The starting design is a 68-residue minibinder of three helices, set against a fatty acyl-CoA reductase (possibly a single domain of it).

Target sequence: MSVLPRVLDVVADRTVVPGYTKLGFLLRKRFWAPLPPDALRGKRVLITGANSGLGKAAATAMARLGGTVHLVVRDAERGERAKSGIQAEVPGAAIRVDLCDVSDLDDVRRFAATVTDVDVLVHNAGTLPPERTETAQGNEVTLATHVLGPHLLTELLTPALREGEPGRVIFVSSGGMYSQPLRIDDPQYLDGEYNGTKAYARTKRMQVVLALLWGRRLECDGITVHSTHPGWAATPGVTDSLPGFAKLMGPLLRDAEQGADTVVWLAAAEEGGRPETTGQFWHDRAPRPAHYLRRTRETAAQREALWQFCEERTGR

Starting binder: SDELMAALEELLRVLDWDDPDDVEAFPDFLEILAFAEEMSSGTEEELEAEFVDLMEEFIEYIEEYHAQ

This is the structural model for those sequences.
Amino acid sequence: MSVLPRVLDVVADRTVVPGYTKLGFLLRKRFWAPLPPDALRGKRVLITGANSGLGKAAATAMARLGGTVHLVVRDAERGERAKSGIQAEVPGAAIRVDLCDVSDLDDVRRFAATVTDVDVLVHNAGTLPPERTETAQGNEVTLATHVLGPHLLTELLTPALREGEPGRVIFVSSGGMYSQPLRIDDPQYLDGEYNGTKAYARTKRMQVVLALLWGRRLECDGITVHSTHPGWAATPGVTDSLPGFAKLMGPLLRDAEQGADTVVWLAAAEEGGRPETTGQFWHDRAPRPAHYLRRTRETAAQREALWQFCEERTGR
Amino acid sequence: SDELMAALEELLRVLDWDDPDDVEAFPDFLEILAFAEEMSSGTEEELEAEFVDLMEEFIEYIEEYHAQ
């Protein structure tokens, strides 16, 4: 199937390189105010899935800003290697390794009970299995990893986030969410032939909706909640979900540090703590529309159905 | 196909390359096309028709945005 390469050939012949590329990032960066070098001093940051890719790049950048960064990972050995790599790059970085499989709701409860302080919670852990897989709790694994685990963790860590000033929650979504409506009619992906990329994109849309809903719920606490996407970055999120696109675009892809920029900015900049920014979807440090297609728009009732589903499946 | 190229030409025509919001939206739309192709199980002709439908919906978004 080769329709996209033909479209991209025409685009390349007719236009300048799109803004999501490495070049677009470098051009936009010239107009951004730099973050203060100690912007996260005294702040505790938890980043799920932080042993590689975008999560590790975000952790590295936040450690440079003075943060105490917890790499929340499934595998202790991978976590310790990531910690060592970050500390080699950023001498004196305050890095901790915590174990949690966010797809396992019992493990989320165990982990959350150990957390007393958090200023920034970054839901970055992701997965894209080739076949439909269920967790021990009977949830489809991309749903559990991207949606249910993060929902439960946010709920359980809300008391700790209240102690921050301000506490912040960031969902790392994907540009793939633009392709999908809110599939609350089949959140477990039981109907039709399973497609891992479609499951990935569906659950990334749910994250954008959850960030909106959590932003509303936590507004009275002064906690802001955001979602964001990395653009066209050479990270597992892009390379696993769009392998043909990643191969085609190769040298134009942003690196993981560039892909993590908006996550770091939401965590560290004053804008990420301002009440008026809560519940929004972000790219390249600017709020973005959540829909480009009429077919993907959801109703308020569908958003409420997602919330109720998450509450039921997480035992809340 | 001629229909695919016509839709793409119209899309490129309606984008205002001096408008930063259009410039930002276009890469997002290309990612939609990439996901549509990756998720496709149909023929190349069926995928081309889906691309045309997606382009027409995106053109509608751009035109509505500019009308505001």
């Amino acid at each position: 199937m080769s329709v996209l390469p033909r479209v991209l050939d025409v685009v390349a012949d007719r236009t300048v390189v799109p803004g999501y590329t490495k070049l677009g990032f470098l051009l936009r960066k010239r107009f951004w105010a730099p973050l203060p070098p100690d912007a996260l001093r005294g702040k505790r940051v938890l980043i799920t899935g932080a042993n590689s890719g975008l999560g590790k790049a975000a952790a590295t950048a936040m450690a440079r800003l003075g943060g105490t960064v917890h790499l929340v990972v499934r595998d202790a050995e991978r976590g310790e290697r990531a910690k060592s790599g970050i500390q080699a790059e950023v001498p004196g970085a305050a890095i901790r390794v915590d174990l949690c499989d966010v797809s396992d709701l019992d493990d989320v409860r165990r982990f959350a009970a150990t957390v007393t302080d958090v200023d920034v919670l970054v839901h970055n852990a992701g997965t894209l299995p080739p076949e439909r897989t269920e967790t021990a709790q009977g949830n489809e694994v991309t749903l559990a990893t991207h949606v249910l685990g993060p929902h439960l963790l946010t709920e359980l860590l809300t008391p700790a986030l209240r102690e921050g000033e301000p506490g912040r929650v960031i969902f790392v979504s994907s540009g793939g969410m633009y392709s999908q409506p809110l599939r609350i009619d089949d959140p477990q992906y039981l109907d039709g032939e399973y497609n891992g990329t479609k499951a990935y994109a569906r659950t990334k849309r749910m994250q954008v909706v959850l960030a909106l809903l959590w932003g509303r719920r936590l507004e009275c606490d002064g906690i802001t909640v955001h979602s964001t996407h990395p653009g066209w970055a050479a990270t597992p999120g892009v390379t696993d979900s769009l392998p043909g696109f990643a191969k085609l675009m190769g040298p134009l892809l942003r690196d993981a540090e560039q892909g993590a920029d908006t996550v770091v900015w939401l965590a560290a900049a004053e804008e990420g703590g301002r009440p008026e920014t809560t519940g929004q979807f972000w790219h390249d440090r600017a709020p973005r529309p959540a829909h480009y297609l009429r077919r993907t728009r959801e109703t308020a009732a569908q958003r409420e159905a997602l919330w109720q589903f998450c509450e039921e499946r997480t035992g809340r | 196909s001629d229909e695919l190229m016509a839709a793409l030409e119209e899309l490129l025509r309606v984008l205002d390359w001096d408008d930063p919001d259009d410039v930002e939206a276009f890469p997002d739309f290309l990612e939609i096309l990439a996901f549509a192709e990756e998720m496709s199980s149909g023929t190349e002709e069926e995928l081309e028709a889906e691309f045309v439908d997606l382009m027409e919906e995106f053109i509608e978004y751009i035109e509505e945005y500019h009308a505001q």

All structures and binding outcomes here are computed predictions, not laboratory measurements.

Binder helix 2 makes the broadest contact, reaching target Y178, T197, W232 and Y292. Helix 1 lies along target V7, V10 and R14, while helix 3 touches both the target's N-terminal helix and its stretch from Y292 to R295. Each mutation is made in the binder and judged against the template, meaning the best design so far.

## Mutant 1: A25L

A25L ranks worse than the starting design. In helix 2, the alanine rests against target Y292; with leucine, the binder can no longer be placed reliably. There may be little room here for more than a methyl group.

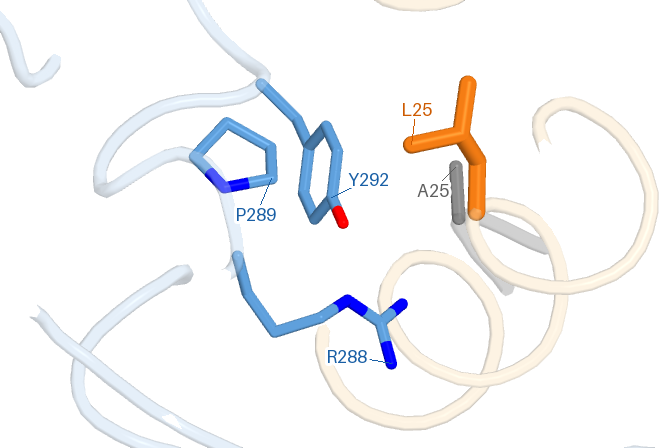
A25L, with the old side chain in gray, the new one in orange, and target R288, P289 and Y292 in blue. Only one of the repeated predictions is pictured each time, with dashes for its possible hydrogen bonds; the discussion ignores those that don't recur across predictions.

## Mutant 2: E38Q

E38Q leaves predicted binding about the same and is not kept. The glutamine, in helix 2, retains the glutamate's contacts with target T197 and P243 and adds target L242. The negative charge seems to matter little.

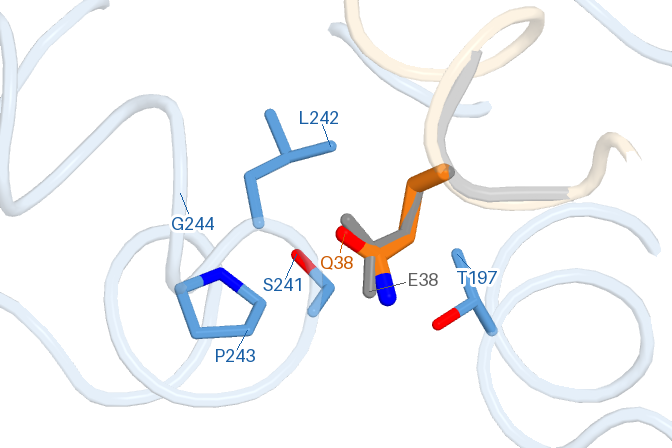
E38Q beside target T197, S241, L242 and P243.

## Mutant 3: D53W

D53W is expected to hurt. The aspartate in helix 3 only grazes target R295, and tryptophan finds no stable partner. Meanwhile, binder P27, I32 and F35 lose contact with target W232, S179 and Y200, respectively, suggesting that the large ring indirectly changes how helix 2 sits.

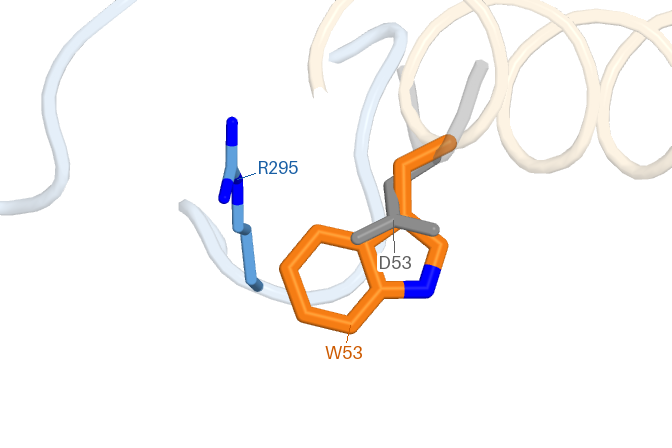
D53W and target R295.

## Mutant 4: L33H

With L33H, predicted binding is much weaker. The leucine in helix 2 merely brushes target L4 and V7, yet the mutant has no well-defined binding position. A polar ring may be poorly tolerated beside these nonpolar residues, or may disturb the binder's own packing.

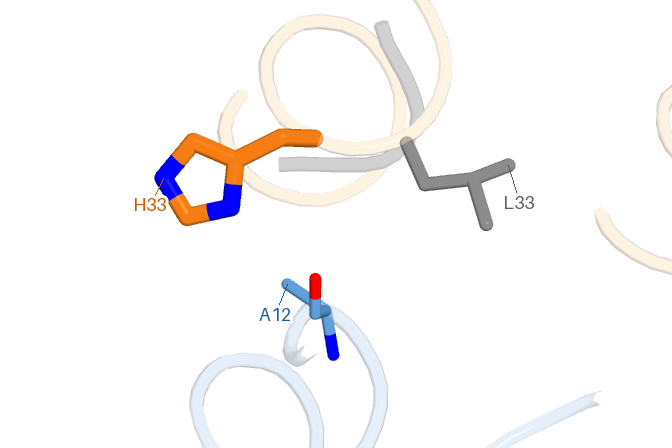
L33H near target A12, with the old binder superimposed on the new pose.

## Mutant 5: F35Y

F35Y ranks about level with the template, which stays unchanged. The phenylalanine in helix 2 nestles among target G176, T197, Y200, A201, S241 and L242. Tyrosine keeps most of this packing, trades target Y200 for S179, and hydrogen-bonds to target S174 and S241. Those bonds may only repay the cost of taking its hydroxyl out of water.

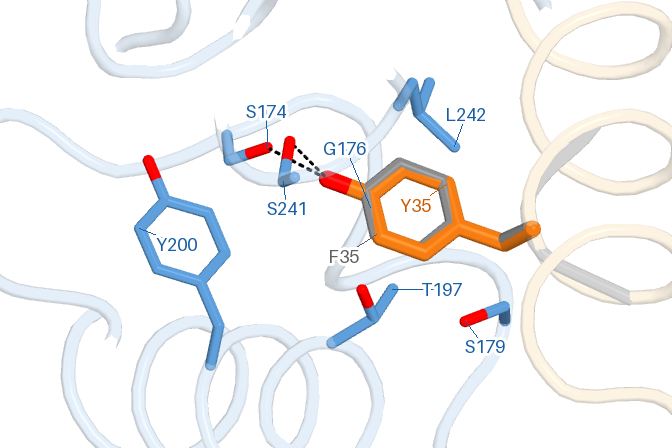
F35Y among target S174, G176, T197, Y200 and S241.

## Mutant 6: E57I

E57I is predicted to weaken binding greatly. From helix 3, the glutamate hydrogen-bonds to the backbone of target R294 and R295 and forms a salt bridge with the latter. Isoleucine can do neither, which probably explains why the binder's placement becomes uncertain.

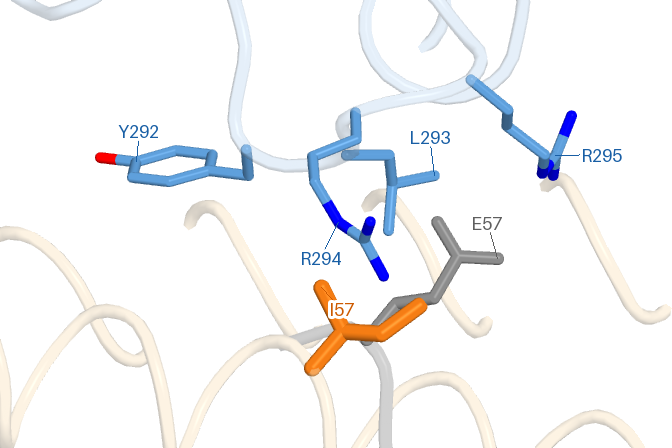
E57I alongside target Y292, L293, R294 and R295.

## Mutant 7: E57L

E57L also ranks far worse. Again the glutamate's bonds to target R294 and R295 are forfeited, and no dependable pose emerges. Two differently shaped hydrocarbons give the same result, pointing to the missing carboxylate as the cause.

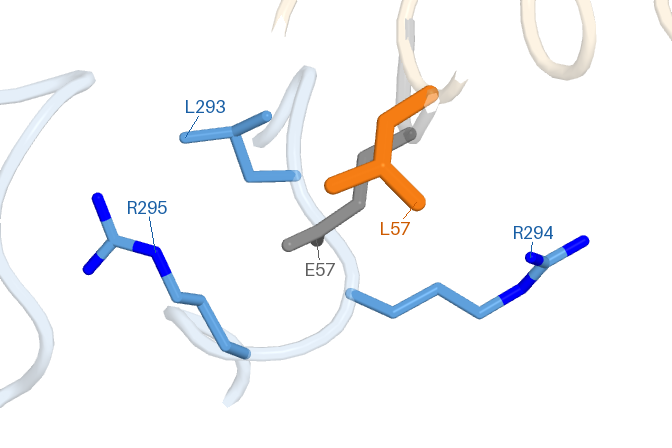
E57L with target L293, R294 and R295.

## Mutant 8: E24Y

The modelled interface improves with E24Y, and this mutant becomes the template. The glutamate, early in helix 2, forms a salt bridge with target R28 but also sits near the negatively charged target D284. Tyrosine hydrogen-bonds to that aspartate and lies against target H283 and R288. Replacing repulsion with a hydrogen bond plausibly outweighs the lost salt bridge. Elsewhere, binder F26 gains contact with target Y20, and binder I32 loses target Y292.

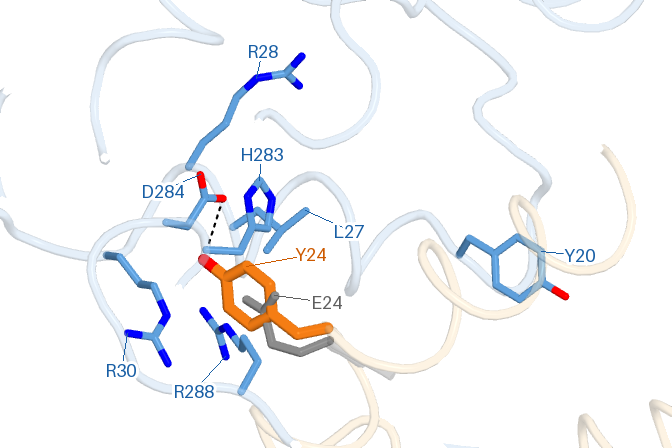
E24Y amid target R28, H283, D284 and R288.

## Mutant 9: M39Q

M39Q is expected to hurt badly. The methionine, late in helix 2, leans on target T197 and K198, whereas the glutamine mutant cannot be positioned with confidence. Lost nonpolar packing may contribute, but the contacts do not establish a cause.

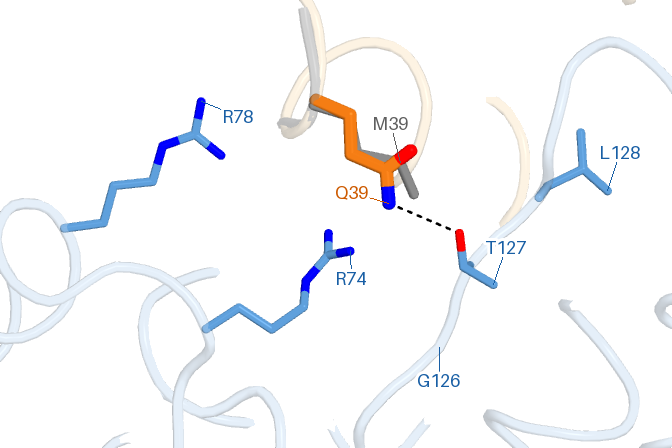
M39Q with target R74, R78, T127 and L128, the old binder overlaid on the new pose.

## Mutant 10: E31M

Predicted binding is stronger with E31M, which joins E24Y in the template. In the middle of helix 2, the glutamate touches target G175 and hydrogen-bonds to the backbone of target G176. Methionine instead meets target W232, L242 and F245. A flexible, nonpolar chain likely suits these hydrophobic neighbours better than a charge does.

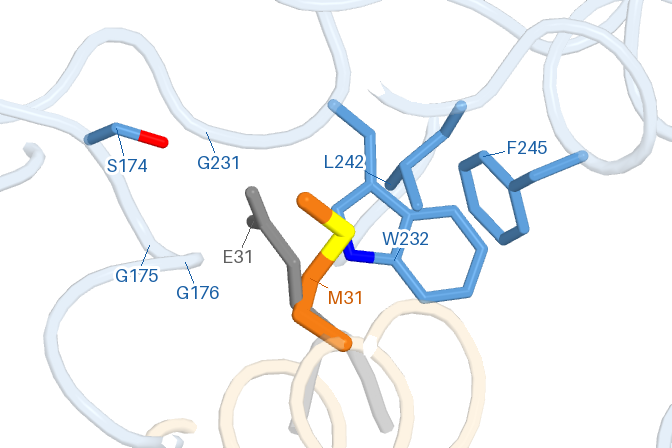
E31M among target G175, G176, W232, L242 and F245.

## Mutant 11: E44Y

E44Y makes no appreciable difference to the ranking and is set aside. In helix 3, a salt bridge to target R6 gives way to a hydrogen bond with the same arginine, plus packing against target M1 and V3. Binder Y24 also gains a hydrogen bond to target R288. The gains and the loss apparently balance.

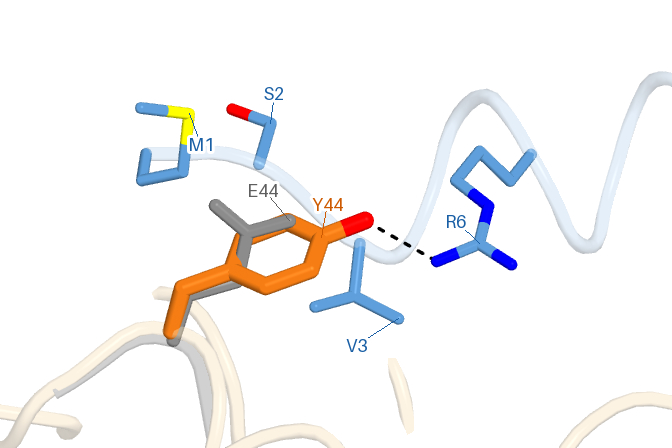
E44Y next to target M1, S2, V3 and R6.

## Mutant 12: A25V

The modelled interface deteriorates sharply with A25V. Valine still touches target Y292, and binder I32 and E57 gain packing, although binder Y24 loses a hydrogen bond to target R28. These shifts hardly explain so large an effect. Taken with A25L, the result suggests a tight site, and valine's poor helix propensity may add to the cost.

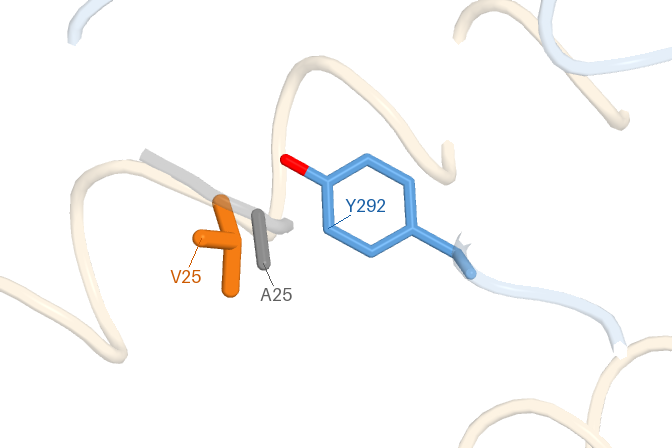
A25V facing target Y292.

## Mutant 13: D28V

D28V ranks far worse. The aspartate in helix 2 hydrogen-bonds to target Y178 and Y292. Valine touches both tyrosines but bonds to neither, and binder M31 loses contact with target F245. Packing alone seems a poor substitute for a hydrogen-bond acceptor here.

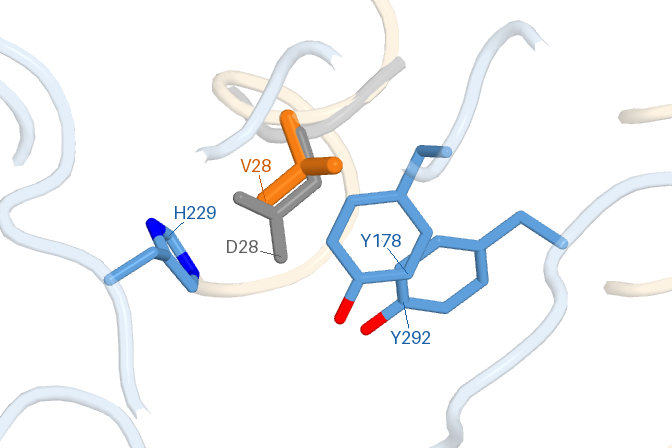
D28V with target Y178, H229 and Y292.

## Mutant 14: D53E

Predicted binding is essentially unchanged by D53E, so the template keeps aspartate. The longer side chain turns a glancing contact with target R295 into a salt bridge, and binder E37 and L47 pick up target M1. However, binder E57 loses its hydrogen bond to the backbone of target R294, perhaps cancelling the benefit.

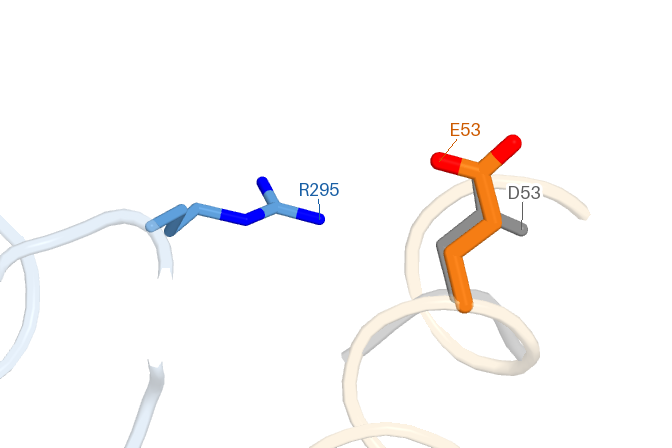
D53E beside target R295.

## Mutant 15: E38M

E38M is predicted to strengthen binding greatly and is carried forward with E24Y and E31M. The glutamate lies against target T197, L242 and P243; methionine keeps the threonine and shifts to target V238 and S241. Since E38Q was neutral on an earlier template, the gain probably reflects nonpolar packing more than charge removal.

Distant contacts change too. Binder L4, V23 and Y24 now reach target V7, L23 and L27, respectively, while binder Y24 leaves target R28 and binder P27 leaves target Y20.

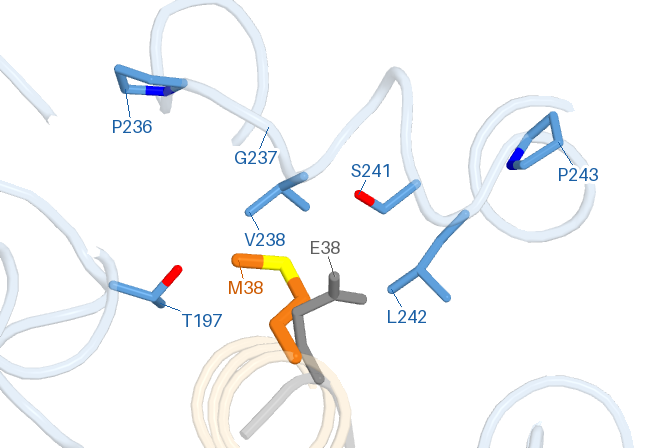
E38M among target T197, V238, S241, L242 and P243.

## Mutant 16: M39Q

On this template, M39Q ranks about the same and is not adopted. Glutamine preserves the methionine's contacts with target T197 and K198 and hydrogen-bonds to target Q180, while the backbone of binder M38 bonds to target N195. The same mutation ranked far worse before E31M and E38M were present. Together they may hold helix 2 firmly enough to tolerate it, a reminder that a mutation's effect depends on its background.

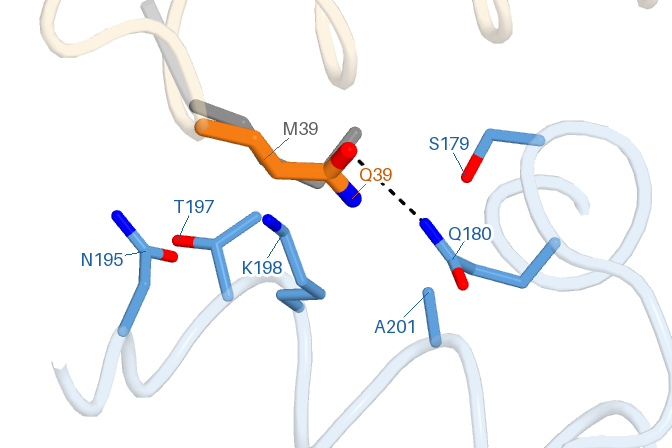
M39Q near target Q180, N195, T197 and K198.

## Mutant 17: L47Y

L47Y is expected to hurt severely. Both side chains contact target V3 from helix 3, so the local contacts do not explain the result. Farther away, binder Y24 returns to target R28, and binder V23, Y24 and P27 lose target L23, L27 and L252, respectively. The bulkier ring may tip the binder out of the arrangement seen after E38M.

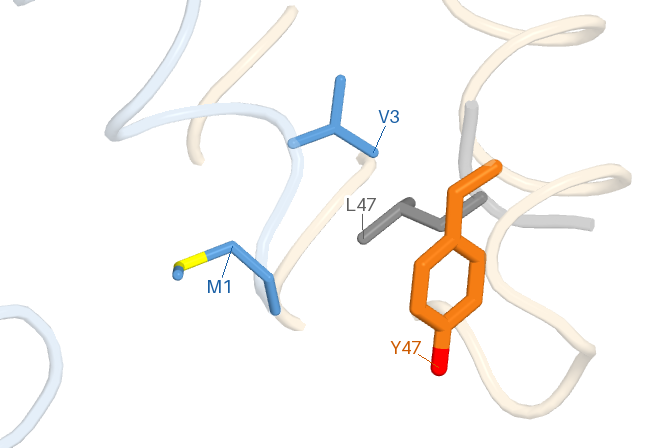
L47Y with target M1 and V3.

## The final design

The best design carries E24Y, E31M and E38M, all in helix 2. It ranks far better than the start, and its interface is predicted with confidence.

Final binder: SDELMAALEELLRVLDWDDPDDVYAFPDFLMILAFAEMMSSGTEEELEAEFVDLMEEFIEYIEEYHAQ

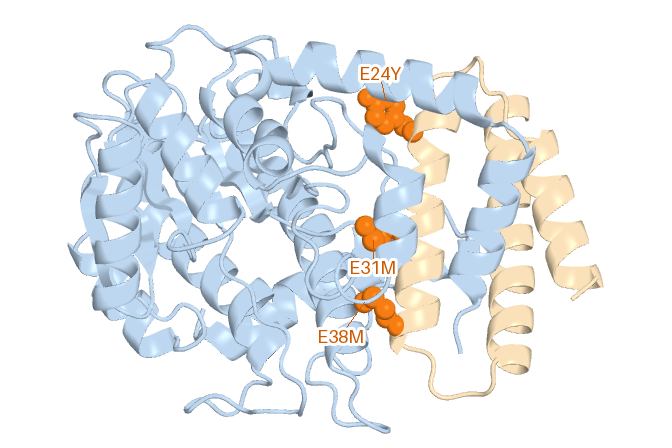
The final complex, with the target in pale blue, the binder in pale orange, and the E24Y, E31M and E38M side chains as orange spheres.

## What this target wants

The predictions favor a largely hydrophobic face on binder helix 2: methionine at 31 against target W232, methionine at 38 against target T197 and V238, and an aromatic ring at 35 between them. At binder position 24, near target D284, they prefer tyrosine to glutamate, although its hydrogen bond is absent from the final model.

They also favor keeping two binder carboxylates: D28, which ends up bonded to target H229 and Y292, and E57, which grips target R294 and R295. Nonpolar residues of helices 1 and 3 cover target V3, V7 and V10, flanked by salt bridges to target R6 and R14.

In the binder, the predictions argue against enlarging A25, putting histidine at 33, replacing D28 or E57 with hydrocarbon side chains, and placing bulky aromatics at 47 or 53. Methionine is the safer choice at 39, and new polar contacts at 35, 44 or 53 bring no clear predicted gain.